User: How does an antibody grip a surface where hydrophobic side chains lie among arginines, lysines and exposed backbone? The target is a YcfA family protein from Methylobacterium.

Target sequence: MAPKQRSRKTRDVLSMLAKDGWFVARKGPGDHVQYKHPTKPGKVTVDGGASEIPTGTLHNIYRQAGWEW

Starting Fv: VH: QVQLVQSGAEVKKPGASVKVSCRASGYTLTNSATSWVRQAPGQGLEWMGWIFPSSDLQDYSQKLQGRVTMTTDTSTNTVYMELRTLQSDDTAVYYCARQEPVKDEFVTTLTPDVWGQGTTVTVSS VL: DVVMTQSPLSLPVTLGQPASISCRSSQSLVFFNVEMGLNWFQQGPGQSPRRLIYKVSNRASGVPDRFSGSGSGTDFTLKISRVEAEDVGVYYCMQYNGGVLTFGGGTKVEIK

Predicted structure:
Amino acid sequence: MAPKQRSRKTRDVLSMLAKDGWFVARKGPGDHVQYKHPTKPGKVTVDGGASEIPTGTLHNIYRQAGWEW
Amino acid sequence: QVQLVQSGAEVKKPGASVKVSCRASGYTLTNSATSWVRQAPGQGLEWMGWIFPSSDLQDYSQKLQGRVTMTTDTSTNTVYMELRTLQSDDTAVYYCARQEPVKDEFVTTLTPDVWGQGTTVTVSS
Amino acid sequence: DVVMTQSPLSLPVTLGQPASISCRSSQSLVFFNVEMGLNWFQQGPGQSPRRLIYKVSNRASGVPDRFSGSGSGTDFTLKISRVEAEDVGVYYCMQYNGGVLTFGGGTKVEIK
Repeated sequence: MAPKQRSRKTRDVLSMLAKDGWFVARKGPGDHVQYKHPTKPGKVTVDGGASEIPTGTLHNIYRQAGWEW
Repeated sequence: QVQLVQSGAEVKKPGASVKVSCRASGYTLTNSATSWVRQAPGQGLEWMGWIFPSSDLQDYSQKLQGRVTMTTDTSTNTVYMELRTLQSDDTAVYYCARQEPVKDEFVTTLTPDVWGQGTTVTVSS
Repeated sequence: DVVMTQSPLSLPVTLGQPASISCRSSQSLVFFNVEMGLNWFQQGPGQSPRRLIYKVSNRASGVPDRFSGSGSGTDFTLKISRVEAEDVGVYYCMQYNGGVLTFGGGTKVEIK
């Protein structure tokens, strides 16, 4: 099987969150945004001011959103 | 068809509590956010708070924090709003409203799209 | 807290004439170069509010095309191209700001 390819671009992560039904629940300072989901537990936090997300942070976002890594 | 039907008018004395019900039909309440908004006579709309039953999330306006509680009964598909320690300036029409996702490519927000008929609460000595 | 300021507070209009309602927010509604969305609600006499415009310029289902919304940043406008008798009522703008709904003070449209 080919390795899974994951975009580190912030815009792609935000698009995936919007498509999966995560809504903006709080805007914080520094372009940080907290997301919630109507039927999924927990929260996802993204630094919307950065054009790319470090791989370790991206992994945590996937875990929080319930996406397969 | 999607509908929100609220309980009937209430007359209360200062210091009492009121609990208004909002029954949803045409959709499953636990999959949506529900807001409560009130309107004093001759005044504008004032947001009170919201509840997301499936996410176990409630948030209330700073003005009403400590006096308001929102709960759900999934067996009757109903949201409740309880306002305690009533004063005369709590006289208003109380509305529940479903908040539905408004999606964009990069952002999803929630806006009221279906409103209940309103419940008049009168607080008088 | 975000403050939404509407003007005018009262708007008497002649039937068939245009009407324009302004809404100004104390904070920008733009997020990632996308409007987070300013909303407009209409409340007829003795009625519940109904959604008129969402995401600045999108008409809700069943809303006549004489209603249009525009604006960006902190300044937004609702226009009625030709006022009809059924348009009487109070119009509210509303901002969704990270979980909080903030309404403008309302603009009462009435026929003179």

Model: It has to cover nonpolar patches without stranding polar groups. The site spans a helix (Arg11, Leu14, Ser15), strands (Phe23 to Lys27, Val33, Lys36) and loops (Pro38, Gly48). H: and L: mark the binder's heavy and light chains, each numbered sequentially; target residues have no prefix. Every structure and outcome here is a computed prediction, untested by experiment.

User: What do H:Glu105→Ile and L:Gly98→Gln do?

Model: This mutant is inferior to the start by the score. H:Ile105 in CDR-H3 keeps the backbone hydrogen bond to Ser15, and L:Gln98 in CDR-L3 rests against Arg26, which glycine only grazes. These contacts don't explain the decline.

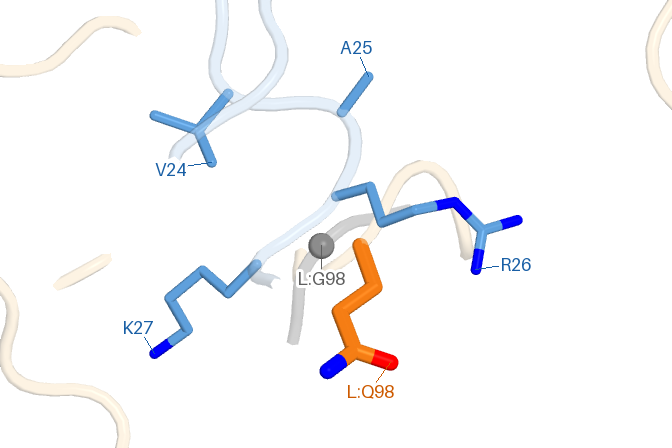
L:Gly98→Gln beside Val24 to Lys27, with the old side chain gray, the new one orange and target residues blue. These views use one predicted model apiece and draw its polar contacts as dashes; a bond that most other predictions lack is treated as absent in the text.

User: And H:Leu57→Lys with H:Leu110→Met?

Model: Also inferior. H:Met110 still meets Phe23, but CDR-H2 position 57 trades packing against Lys36 for a hydrogen bond to the Gly42 backbone. A positive charge may suit this lysine-rich stretch poorly.

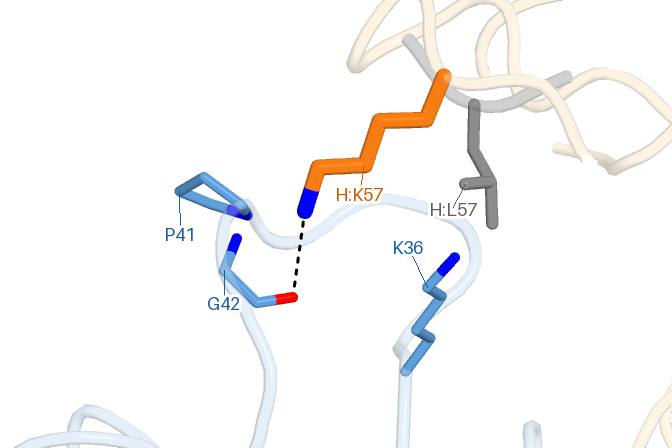
H:Leu57→Lys near Lys36, Pro41 and Gly42.

User: What about L:Phe32→Tyr and L:Gly98→Met?

Model: The pair is superior by the score and becomes the baseline. In CDR-L1, L:Tyr32 stays against Leu14 and adds a hydrogen bond to the Gly48 backbone. L:Met98 lies across Val24, Arg26 and Lys27, whose carbon stems offer nonpolar surface. Either could account for the gain. Nearby, L:Phe31 picks up Leu14 as H:Phe106 loses it.

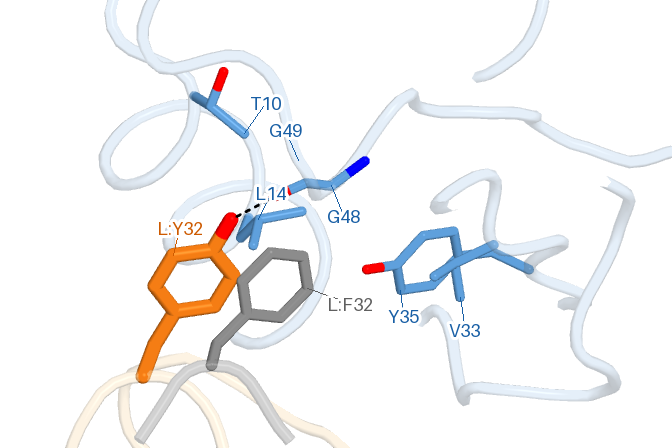
L:Phe32→Tyr near Leu14, Tyr35 and Gly48.

User: H:Asn31→Ser with H:Phe106→Leu?

Model: The score is about level, so the baseline stays. Position 31 in CDR-H1 only skims the Thr39 loop either way. H:Leu106 keeps Arg11 and Ser15 and adds Leu14, suggesting that a ring is optional here. L:Tyr32 gains packing with Gly48, while H:Glu105 loses its bond to Ser15.

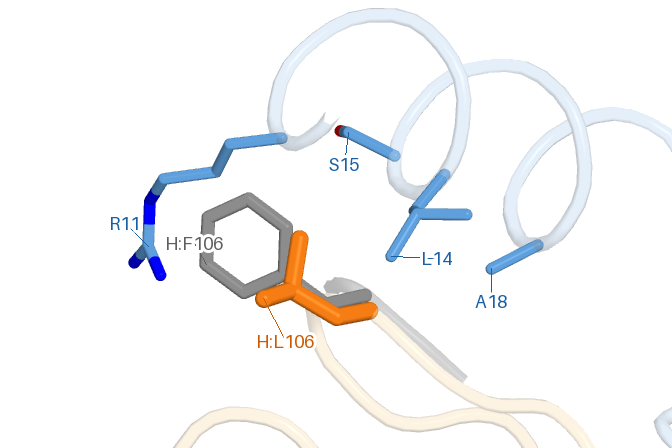
H:Phe106→Leu beside Arg11, Leu14, Ser15 and Ala18.

User: How do H:Ser32→Asp and L:Tyr32→Glu fare?

Model: They are inferior to the baseline. Neither residue at the heavy-chain position holds a steady target contact. L:Glu32 loses both the Leu14 packing and the Gly48 hydrogen bond, the likelier cause: a carboxylate covers leucine poorly and cannot donate to a carbonyl.

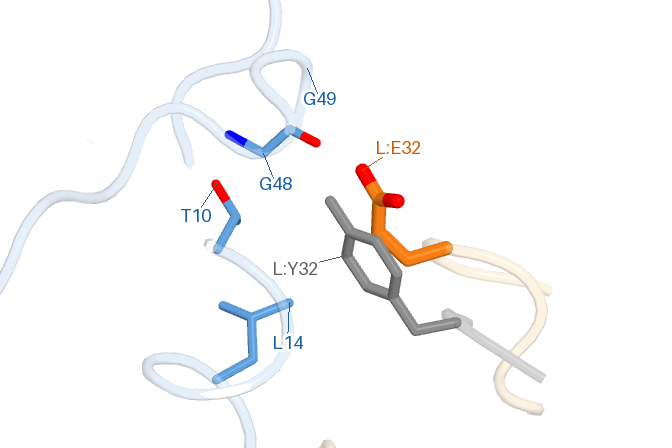
L:Tyr32→Glu near Thr10, Leu14 and Gly48.

User: Suppose H:Trp50→Asn and H:Phe106→Tyr.

Model: Little changes by the score, and neither is kept. In the baseline, H:Trp50 of CDR-H2 only brushes Phe23, so asparagine has little contact to lose. H:Tyr106 meets Arg11 and Ser15 as phenylalanine does, and L:Tyr32 gains Thr10.

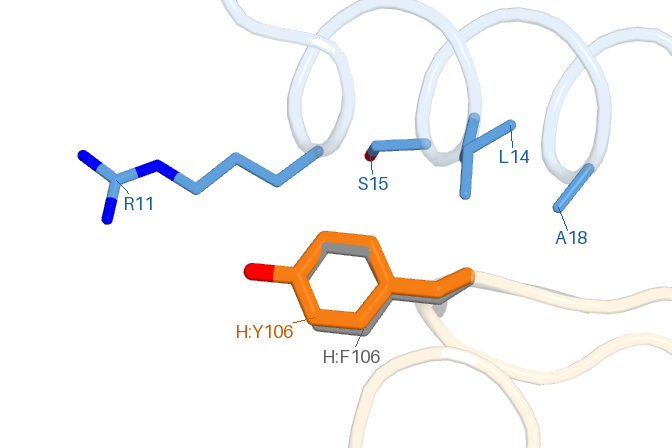
H:Phe106→Tyr beside Arg11, Leu14 and Ser15.

User: What happens with H:Leu57→Val and H:Val107→Ser?

Model: The result is inferior. The shorter H:Val57 hardly reaches Lys36, while H:Ser107 gives up Val24 and merely grazes Ala18. Both remove nonpolar packing, so either may be responsible.

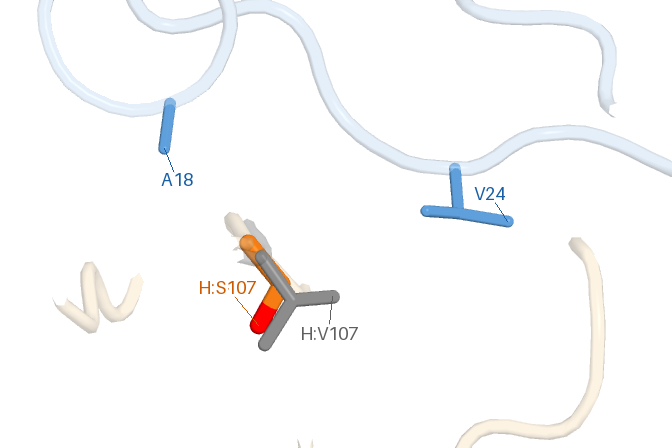
H:Val107→Ser near Ala18 and Val24.

User: And H:Asn31→Ser together with H:Phe106→Tyr?

Model: This roughly ties with the baseline, which stands. H:Ser31 loses a faint touch on Thr39, and H:Tyr106 adds Leu14 to Arg11 and Ser15. The helix seems to accept several bulky side chains about equally.

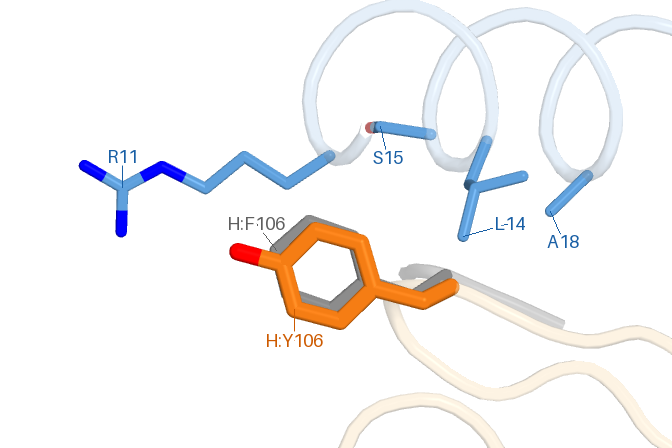
H:Phe106→Tyr with Arg11, Leu14, Ser15 and Ala18.

User: H:Val107→Gly and L:Gly99→Arg?

Model: Far inferior by the score. The complex has no reliable predicted arrangement, so new contacts cannot be read. Glycine removes the side chain that meets Val24 and may loosen CDR-H3. Arginine brings bulk and charge to a CDR-L3 position that skims Val24 and Ala25, perhaps crowding it.

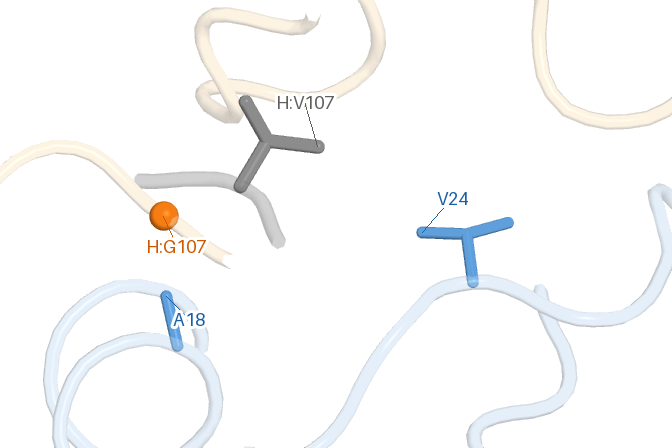
H:Val107→Gly, with Ala18 and Val24 drawn.

User: What of H:Phe106→Asn with L:Tyr32→Ile?

Model: The mutant comes out inferior. Small, polar H:Asn106 loses Arg11 and only brushes the helix. L:Ile32 sits against Leu14 and Gly48 but has no hydroxyl for the hydrogen bond, and L:Phe31 slips off Leu14. Weaker coverage of the helix plausibly contributes.

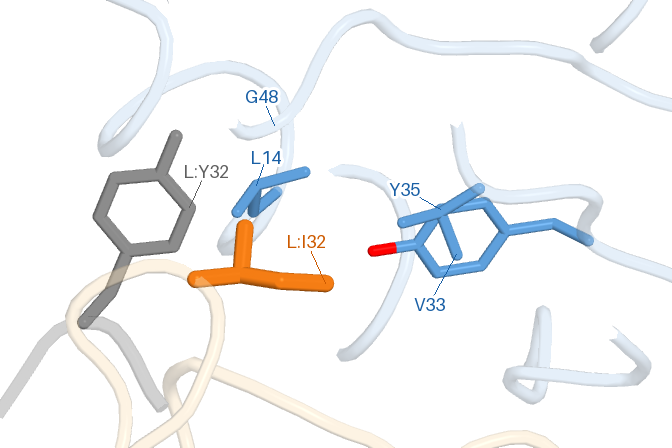
L:Tyr32→Ile near Leu14, Val33 and Gly48, with the old binder overlaid on the new pose.

User: And H:Phe106→Tyr with L:Met98→Trp?

Model: This one is superior, and both substitutions enter the baseline. H:Tyr106 retains Arg11 and Ser15. The broad ring of L:Trp98 keeps Val24, Arg26 and Lys27 and extends to Val33. Elsewhere, H:Asp59 forms a salt bridge with Arg26, and L:Tyr32 settles against Gly48. Earlier mutants carrying H:Tyr106 only tie, which points toward tryptophan without isolating it.

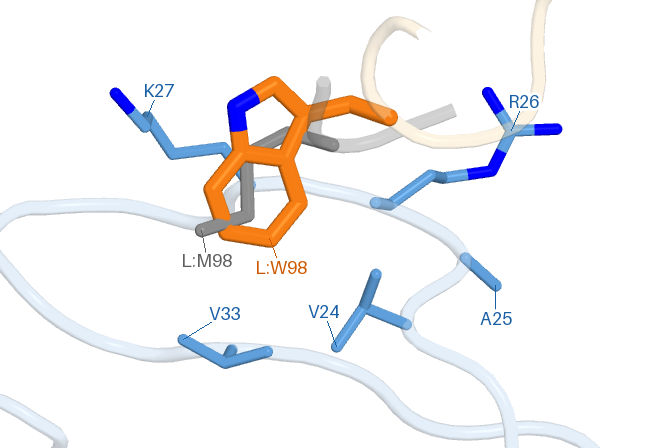
L:Met98→Trp beside Val24, Arg26, Lys27 and Val33.

User: How about H:Phe52→Gln and L:Gly99→Gln?

Model: By the score they are far inferior. H:Phe52 in CDR-H2 lies against Phe23 and Pro38, both natural partners for an aromatic ring; glutamine keeps just a trace of the Pro38 contact. L:Gln99 only grazes Ala25, gaining nothing to offset that loss.

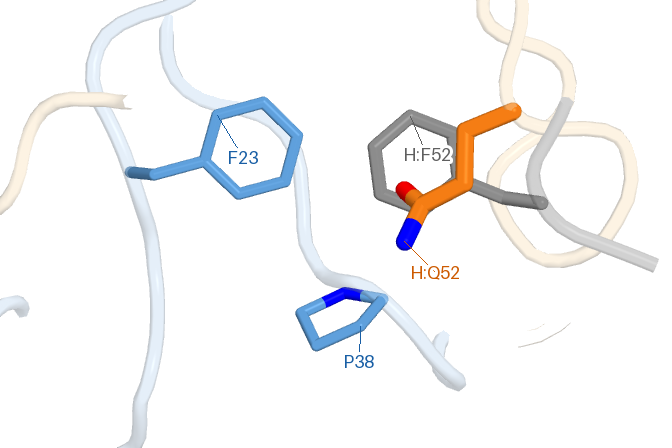
H:Phe52→Gln near Phe23 and Pro38.

User: H:Thr108→Ser with L:Gly99→Asp?

Model: Again far inferior. H:Ser108 keeps Phe23 and the backbone hydrogen bond with Val24, and adds Ala18. L:Asp99 gains a backbone bond with Ala25, but H:Asp59 loses its salt bridge. The contacts hardly explain so large a drop. Every mutant replacing L:Gly99 falls sharply, so the loop may need glycine's small size or flexibility, though each has another substitution too.

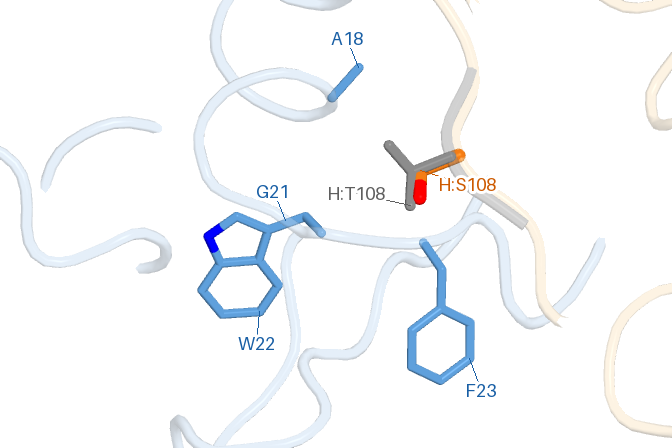
H:Thr108→Ser near Ala18, Gly21, Trp22 and Phe23.

User: What do H:Ser55→Asn and H:Asp59→Leu give?

Model: An inferior mutant. In CDR-H2, H:Asn55 turns a glancing contact into a hydrogen bond to the His37 backbone, and elsewhere H:Tyr106 gains Leu14. But H:Leu59 cannot pair with Arg26 and finds no steady partner. The lost salt bridge probably outweighs the gains.

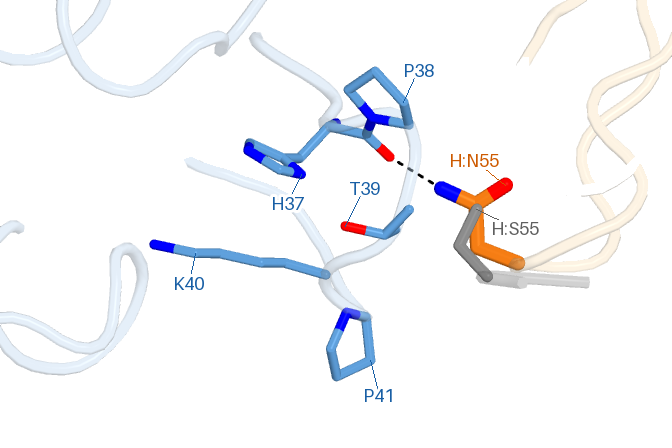
H:Ser55→Asn beside His37, Pro38 and Thr39.

User: And H:Thr108→Ile with L:Phe31→Leu?

Model: These are superior by the score and join the baseline. H:Ile108, branched like threonine but larger and nonpolar, keeps Phe23 and the Val24 backbone bond while reaching Ala18, Gly21 and Trp22. L:Leu31 preserves the contacts with Leu14 and Val33. L:Tyr32 gains Ala50, and L:Trp98 lets go of Arg26. Isoleucine's wider packing is a plausible cause, though leucine may contribute.

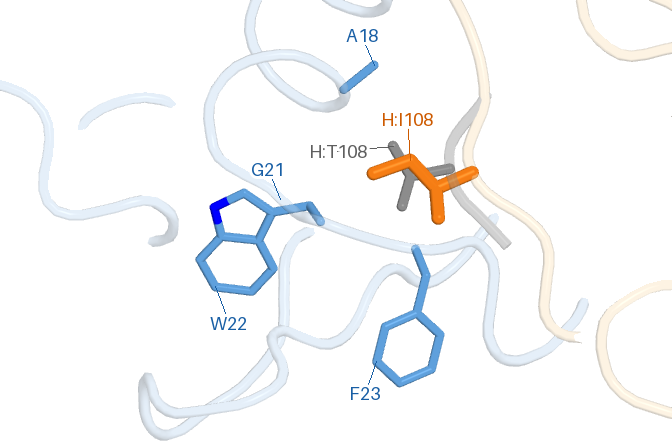
H:Thr108→Ile beside Ala18, Gly21, Trp22 and Phe23.

User: Which design is best overall, and what does this target want?

Model: That last mutant, which is far superior to the start by the score and has a confidently predicted interface. It carries H:Tyr106, H:Ile108, L:Leu31, L:Tyr32 and L:Trp98.

Final Fv: VH: QVQLVQSGAEVKKPGASVKVSCRASGYTLTNSATSWVRQAPGQGLEWMGWIFPSSDLQDYSQKLQGRVTMTTDTSTNTVYMELRTLQSDDTAVYYCARQEPVKDEYVITLTPDVWGQGTTVTVSS VL: DVVMTQSPLSLPVTLGQPASISCRSSQSLVLYNVEMGLNWFQQGPGQSPRRLIYKVSNRASGVPDRFSGSGSGTDFTLKISRVEAEDVGVYYCMQYNWGVLTFGGGTKVEIK

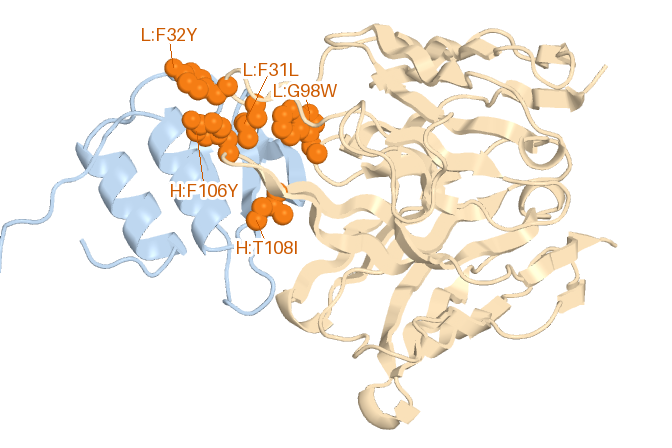
The final complex, with the target pale blue, the binder pale orange and side chains differing from the start as orange spheres.

The predictions favor broad nonpolar coverage of the strands. H:Phe52, H:Leu57, H:Ile108 and H:Leu110 gather around Phe23, while a large hydrophobic residue at L:98, here tryptophan, spans Val24, Lys27 and Val33. On the helix, they favor a bulky side chain at H:106, whether phenylalanine, tyrosine or leucine, with L:Leu31 and L:Tyr32 covering Leu14.

Polar contacts complete the modelled fit. H:Ile108 and L:Tyr96 bond to the Val24 backbone, H:Ser54 and H:Ser55 to the backbone from Lys36 to Pro38, and the acidic H:Asp59 pairs with Arg26.

Because the substitutions come in pairs, individual blame is uncertain. Still, the predictions favor keeping L:Gly99 and H:Asp59, and avoiding smaller or more polar residues at H:52, H:57 and H:107, asparagine at H:106, and glutamate or isoleucine in place of L:Tyr32.